# Antibody Fv variants against a Prevotellaceae winged helix-turn-helix protein

The target is a winged helix-turn-helix domain-containing protein from Prevotellaceae.

Target sequence: MTLEEKAGTLAGKVWEFLNAAGAANEKEIMKGIKVRRSTEFYLAIGWLLREGKLNIAGKDDNLTFSLK

Starting Fv, numbered sequentially along each chain: VH: EVQLVQSGAEVKKPGASVKVSCKASGYDFTKYFMHWVRQAPGQGLEWIGGIMASVDLEIYRRKFQGRVTMTADTSTSTVYMELSSLRSEDTAVYYCARQLNNYFDYWGQGTLVTVSS VL: DVQVTQSPSSLSASVGDRVTITCRSSQSLDDEIRNAYFSWYLHKPGKAPQLLIYEVSKRASGVPDRFSGSGSGTDFTLTISSLQPEDFATYYCMQFFLSSTTFGQGTKVEIK

Predicted structure:
């Protein structure tokens, strides 16, 4: 699996999770999509941000993610 | 039409456990969080936690962590909430509720759990 | 955890009265304004709670126009413009967060 394929797959999983969850923080999303490393989480977040699909609220270590 | 049908009333002694069921119909329940909310006599609504079967994720209010377990049976479209080490303060009507986006749009009819010696 | 304070705890009103119920959250819900995580529920004894308002101001299907919601930041309001006999019930606001969903303590609306 290429890095691009992995990023797109993880982004899809984050999208599906947030669509069901409403809003969630990093740890909740990582648990929901079954990833252990924040680097994989932020790979997916970067993809969704580029597509303009996320709202992000909060500050510093207390970010909340939701779908636009 | 979406329906959530809960199991019948329960009478339990302190220290026992109770397992309440919520059968979903009219939608693919595995793609939605199901929440549990209770109301003790004379009290307001209290959120307990939720489960999403498709990702095996359970989220519990901290107050109930260690005493509550939520499970799902996808073959019967049923979610369960088990509350252990029951006390008189756990006497309440227990509701299941489906989450849509950031709100609860469909609710079960409620299950009265009475804890008395 | 997020705290949600609802007021008043109870009120007495007559049919036709305008009723206002407020909730205040200890944590702002305005992460871009458009994704407010606030909803309102009606609850009658022996019945399941019923969704009235979602996303601050949107009425659920079948909810009459006399119910309206508003608010931003930490302050949210439910208004019943002309109270009807079927509106005597307890009302709850809810602030949604996946791991810390919180209800207000309720407002009982009673006939005067």
């Amino acid at each position: 699996m290429t890095l691009e394929e992995k990023a797109g797959t993880l982004a899809g999983k984050v999208w599906e999770f947030l669509n069901a969850a409403g809003a969630a923080n990093e740890k909740e999303i990582m648990k929901g999509i079954k990833v252990r490393r924040s680097t994989e989480f932020y790979l997916a977040i970067g993809w969704l941000l580029r597509e303009g699909k996320l709202n992000i609220a909060g500050k510093d270590d207390n970010l909340t993610f939701s779908l636009k | 039409e979406v329906q959530l049908v809960q199991s019948g009333a329960e009478v339990k002694k302190p220290g026992a456990s109770v397992k309440v069921s919520c059968k979903a119909s009219g939608y693919d329940f595995t793609k939605y969080f199901m929440h549990w909310v209770r109301q003790a006599p004379g009290q307001g609504l209290e959120w307990i936690g939720g489960i999403m079967a498709s990702v095996d994720l359970e989220i519990y209010r901290r107050k109930f962590q260690g005493r509550v377990t939520m499970t799902a049976d996808t073959s019967t479209s049923t979610v369960y909430m088990e509350l252990s080490s029951l006390r008189s303060e756990d006497t309440a009507v227990y509701y299941c509720a489906r989450q849509l986006n950031n709100y609860f749009d469909y609710w079960g009819q409620g299950t009265l759990v009475t804890v008395s010696s | 955890d997020v705290q949600v304070t609802q007021s008043p705890s109870s009120l007495s009103a007559s049919v036709g009265d305008r009723v206002t119920i407020t909730c205040r959250s200890s944590q702002s819900l305005d992460d871009e304004i458009r994704n407010a995580y606030f909803s309102w529920y009606l609850h009658k004894p022996g019945k399941a709670p019923q969704l009235l308002i979602y996303e601050v101001s949107k009425r659920a299907s079948g909810v009459p126009d006399r119910f309206s919601g508003s608010g931003s930041g930490t302050d949210f309001t439910l208004t019943i413009s002309s109270l009807q006999p079927e509106d005597f019930a307890t009302y709850y606001c809810m602030q949604f967060f996946l791991s810390s969903t919180t209800f207000g303590q309720g407002t009982k609306v009673e006939i005067k």

All structures and outcomes here are computed predictions, not measurements.

## Round 1: light E32S

Light E32, in CDR-L1, has no stable contact with the target, and E32S replaces its acidic side chain with a small hydroxyl-bearing one. The variant ranks level with the starting design, which remains the current lead. Serine finds no lasting partner either, suggesting that this charge matters little. Elsewhere, the heavy D56 backbone gains a hydrogen bond to target K34, without evident benefit.

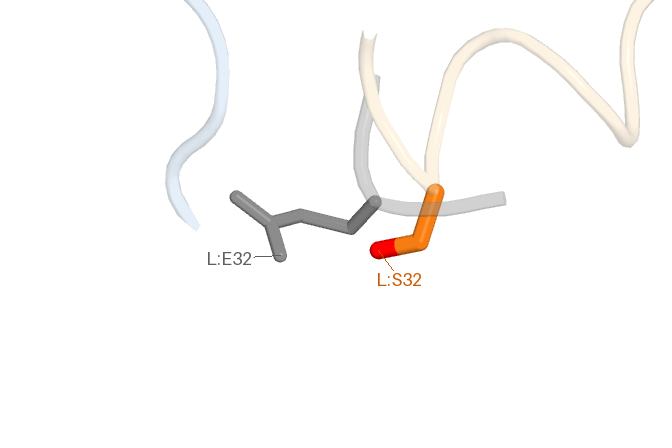
Light E32S, with the old binder laid onto the new pose, the old side chain gray and the new one orange; target residues, blue in close-ups, are too distant to appear. Each close-up shows one of several predicted models, with close polar atoms joined by dashes; the text follows the consensus of the predictions, so the two can differ.

## Round 2: light F96W

In CDR-L3, light F96 grazes target A21 and A23, and F96W enlarges its ring to an indole. This design ranks lower, so phenylalanine stays. The complex is predicted too uncertainly to assign new contacts. Tryptophan may be too bulky for the space beside these alanines.

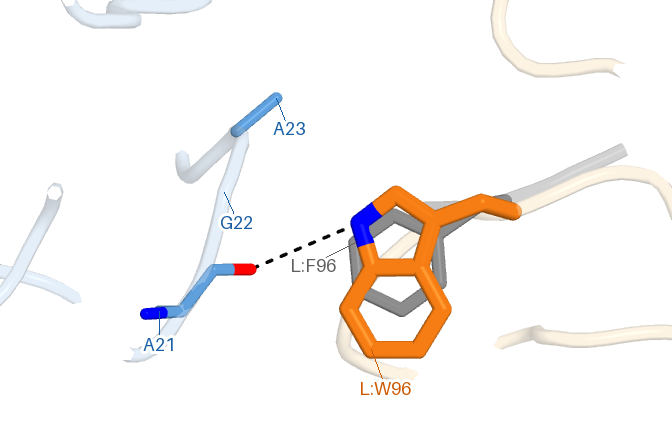
Light F96W with target A21, G22 and A23.

## Round 3: heavy F33L

Heavy F33, in CDR-H1, rests against target F17 and A21. F33L keeps the position hydrophobic but removes the ring. The edit ranks lower and is dropped. No reliable binding arrangement emerges, possibly because branched leucine cannot reproduce the broad, flat face that phenylalanine offers the target helix.

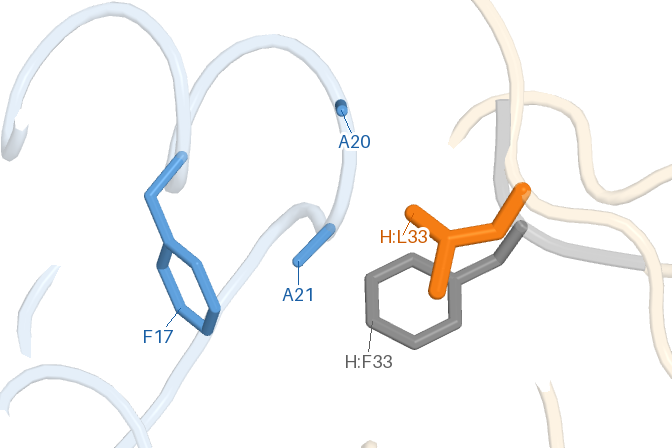
Heavy F33L with target F17, A20 and A21.

## Round 4: light N35V

N35V puts a branched hydrophobic side chain in place of light N35, a CDR-L1 residue with no persistent target contact. The ranking is essentially unchanged, and the starting design remains the current lead. Valine also fails to engage the target, which probably explains why the change in polarity has so little effect.

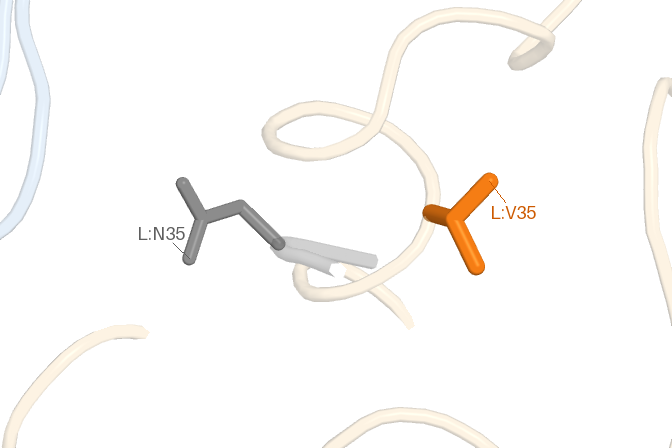
Light N35V, with the old binder laid onto the new pose and no target residue near enough to draw.

## Round 5: light L98Y

Light L98, in CDR-L3, lies against target F17 and A21, the same residues that heavy F33 meets. L98Y introduces a longer, rigid side chain with a polar tip. It ranks below the current lead and is not kept. The prediction gives no dependable placement from which to read contacts, but tyrosine may crowd a site that accommodates leucine.

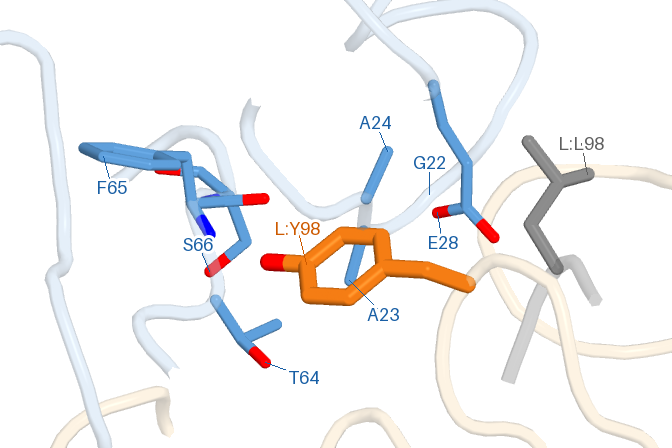
Light L98Y laid onto the earlier design's pose, with target residues including A23, E28, T64 and S66.

## Round 6: heavy V55F

Heavy V55, in CDR-H2, meets the target through a hydrogen bond from its backbone to K34. V55F gives it a larger, aromatic side chain. The variant ranks far higher and becomes the current lead.

Heavy F55 keeps the backbone bond and now packs against target E16 and F17. The heavy D56 backbone also bonds to target K34, and heavy N102 settles against target G22. The ring probably reaches helix surface that valine is too short to cover. The heavy D56 bond is a less likely cause, since it also appears in round 1 without raising the rank.

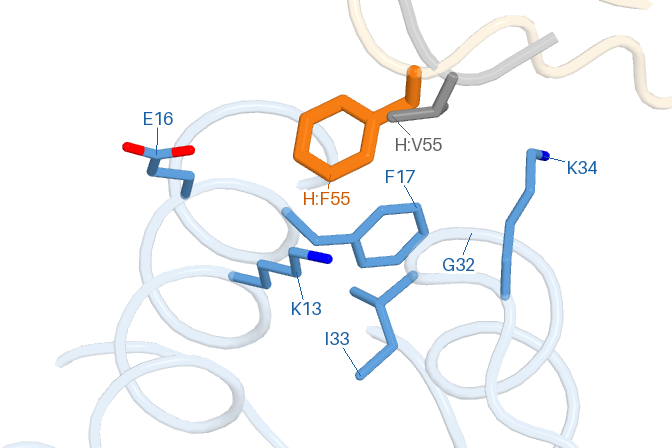
Heavy V55F with target residues including E16, F17 and K34.

## Round 7: heavy N101Q

Heavy N101, in CDR-H3, makes only glancing contact with target A21 and G22. N101Q extends its amide side chain by one methylene. The result ranks alongside the current lead and is not adopted. Glutamine brushes the same residues, while neighboring heavy N102 loses its packing against target G22. A slightly longer amide appears to offer no advantage.

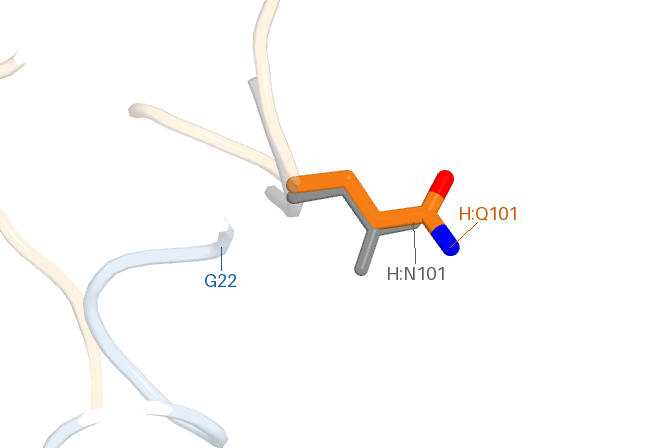
Heavy N101Q beside target G22.

## Round 8: heavy N101K

At the same position, N101K exchanges the asparagine that skims target A21 and G22 for a long, positively charged lysine. This edit ranks higher and joins heavy V55F in the current lead.

Lysine touches those residues just as lightly, so direct contacts do not explain the gain. Because neutral glutamine makes no difference, the charge may contribute, although no salt bridge to the target is seen.

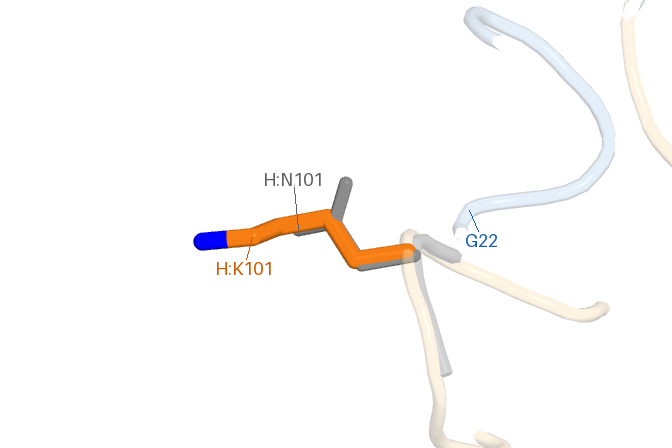
Heavy N101K beside target G22.

## Round 9: light R34P

Light R34, in CDR-L1, leans on A57 in a target strand. R34P substitutes proline, which restricts the backbone and carries no charge. The design ranks lower, and arginine is retained. Proline has no stable target contact, so the lost packing or an altered loop shape may be costly in this particular design.

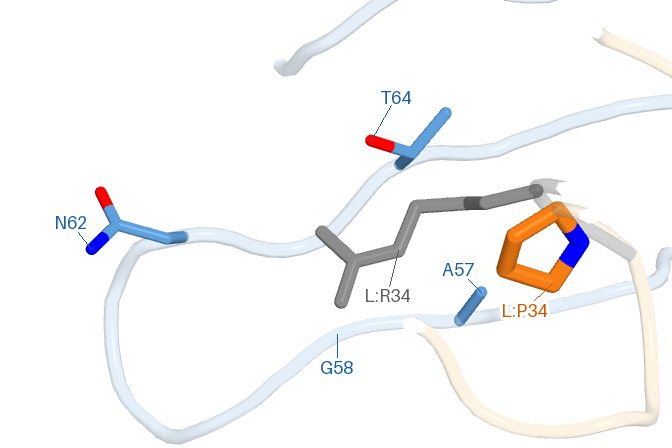
Light R34P with target A57, G58, N62 and T64.

## Round 10: heavy E58L

Heavy E58, in CDR-H2, is in marginal contact with target K31, and E58L swaps its acidic side chain for a hydrophobic one. The variant ranks far lower and is discarded. The heavy L58 backbone forms a hydrogen bond to target K31, so the contacts leave the drop unexplained. Glutamate may provide favorable electrostatics near this lysine-rich stretch, or help support its own loop.

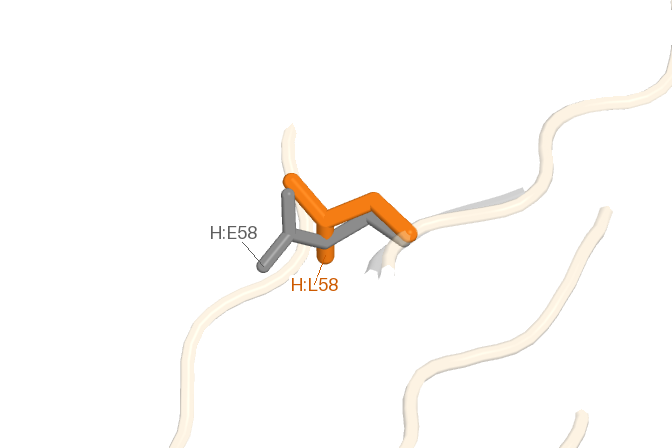
Heavy E58L, with no target residue close enough to be shown.

## Round 11: heavy Q99N

In CDR-H3, heavy Q99 hydrogen-bonds to the backbone of target A21. Q99N preserves the amide but shortens its reach. This ranks far below the current lead, which keeps glutamine.

Asparagine only grazes target A20 and A21, the hydrogen bond is gone, and heavy N102 no longer packs against target G22. A backbone partner has little freedom to move toward a shorter side chain, so glutamine's length is probably what makes the bond possible.

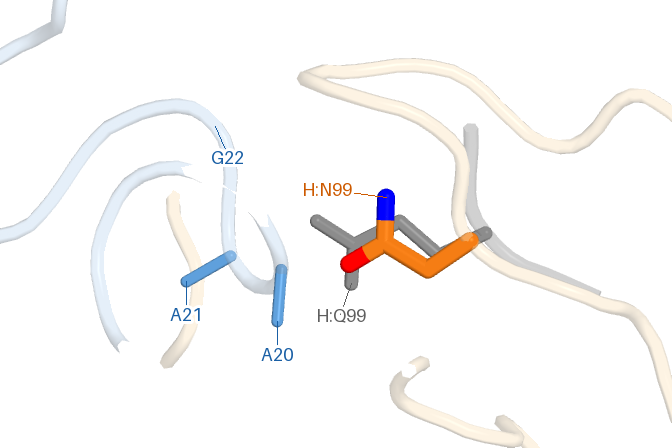
Heavy Q99N with target A20, A21 and G22.

## Round 12: heavy F33K

In the current lead, heavy F33 covers target F17, A20 and A21. F33K replaces the ring with a flexible, charged side chain. The edit ranks far lower and is rejected. As with leucine, no trustworthy model of the complex results. Both edits remove the aromatic face, and lysine's larger penalty may reflect the added cost of placing a charge against a nonpolar patch.

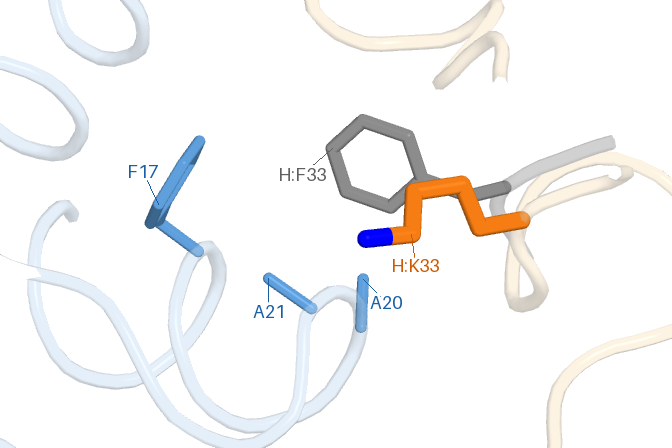
Heavy F33K with target F17, A20 and A21.

## Round 13: heavy M52L

Heavy M52, in CDR-H2, sits against target A20. M52L trades its flexible thioether chain for a shorter, branched hydrocarbon. The variant ranks higher and takes over as the current lead, carrying heavy V55F and N101K with it. Leucine keeps the contact with target A20 and adds target F17. Its shape likely fits this patch more closely, and it has less flexibility to lose on burial.

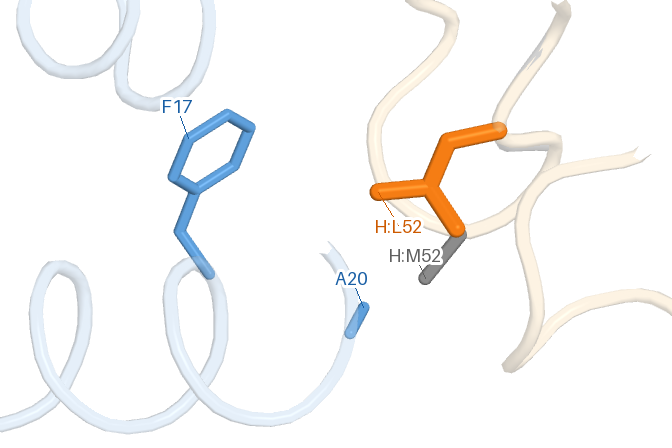
Heavy M52L with target F17 and A20.

## Round 14: light R34P

Light R34 now both packs against target A57 and hydrogen-bonds to the backbone of target N62. R34P is applied again, in the design containing heavy L52. This time it ranks about the same as the current lead, which is retained.

Proline again lacks a lasting target contact, and the contacts do not account for the difference from round 9. Any contribution from arginine seems to depend on the rest of the design.

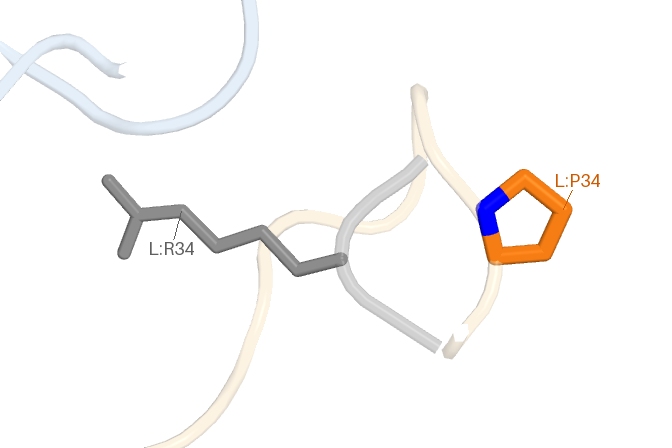
Light R34P, with the old binder laid onto the new pose and no target residue within drawing range.

## Round 15: light R34L

R34L places leucine at the same light-chain site, where arginine contacts target A57 and the backbone of target N62. The ranking hardly moves, and the edit is not carried forward. Leucine gives up the hydrogen bond but packs against target A57 and T64. Since proline fares similarly without such packing, this position probably contributes little in the current lead.

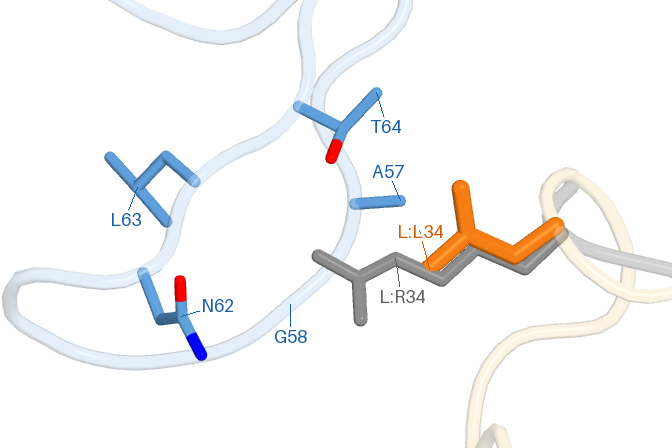
Light R34L with target residues including A57, N62 and T64.

## Round 16: light Y37W

Light Y37, in CDR-L1, rests on target A23 and T64, and Y37W exchanges its phenol for an indole. The two designs rank about equally, leaving the current lead in place. Tryptophan contacts the same residues, suggesting that either ring covers this surface adequately.

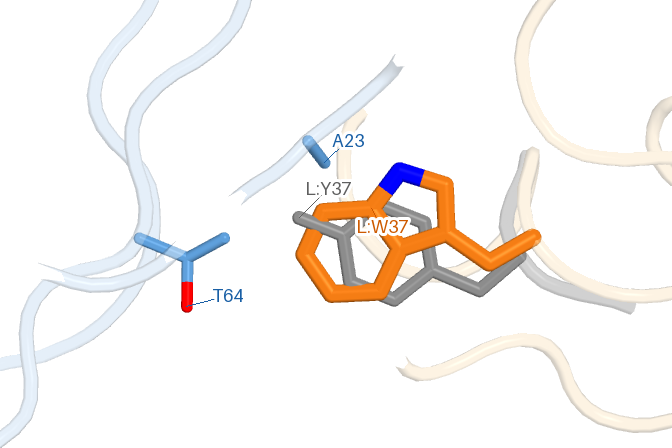
Light Y37W with target A23 and T64.

## The resulting design

The best design overall comes from round 13 and ranks far higher than the start. It carries heavy M52L, V55F and N101K with an unchanged light chain, and its interface is predicted with confidence.

Final sequence: VH: EVQLVQSGAEVKKPGASVKVSCKASGYDFTKYFMHWVRQAPGQGLEWIGGILASFDLEIYRRKFQGRVTMTADTSTSTVYMELSSLRSEDTAVYYCARQLKNYFDYWGQGTLVTVSS VL: DVQVTQSPSSLSASVGDRVTITCRSSQSLDDEIRNAYFSWYLHKPGKAPQLLIYEVSKRASGVPDRFSGSGSGTDFTLTISSLQPEDFATYYCMQFFLSSTTFGQGTKVEIK

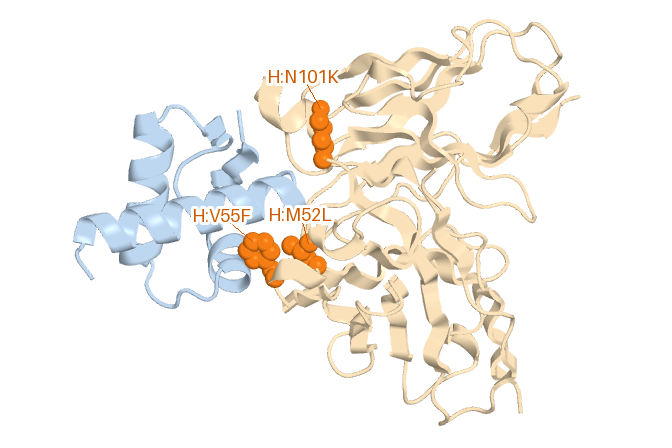
The whole final complex, with the target pale blue, the binder pale orange and the side chains that differ from the start as orange spheres.

## What this target wants from a binder

The predictions favor closely fitted hydrophobic side chains around target F17, A20 and A21. The preferred set is phenylalanine at heavy 33 and 55 and leucine at heavy 52 and light 98, with heavy F55 giving the largest gain. Heavy L57 also lies against target F17 but is not varied.

Among polar residues, the predictions favor glutamine at heavy 99, long enough to reach the target A21 backbone. They also prefer glutamate at heavy 58 and lysine at heavy 101, for reasons the contacts do not reveal. In the final model, light S99 hydrogen-bonds to target E28 and light D30 forms a salt bridge with target K59, though neither position is tested.

CDR-L1 is more tolerant, accepting serine at light 32, leucine at 34, valine at 35 and tryptophan at 37 without gain. Proline at light 34 is neutral at best. The changes to avoid, by these predictions, are replacing the heavy F33 ring (especially with lysine), shortening heavy Q99, putting leucine in place of heavy E58, and introducing bulkier aromatics at light 96 or 98.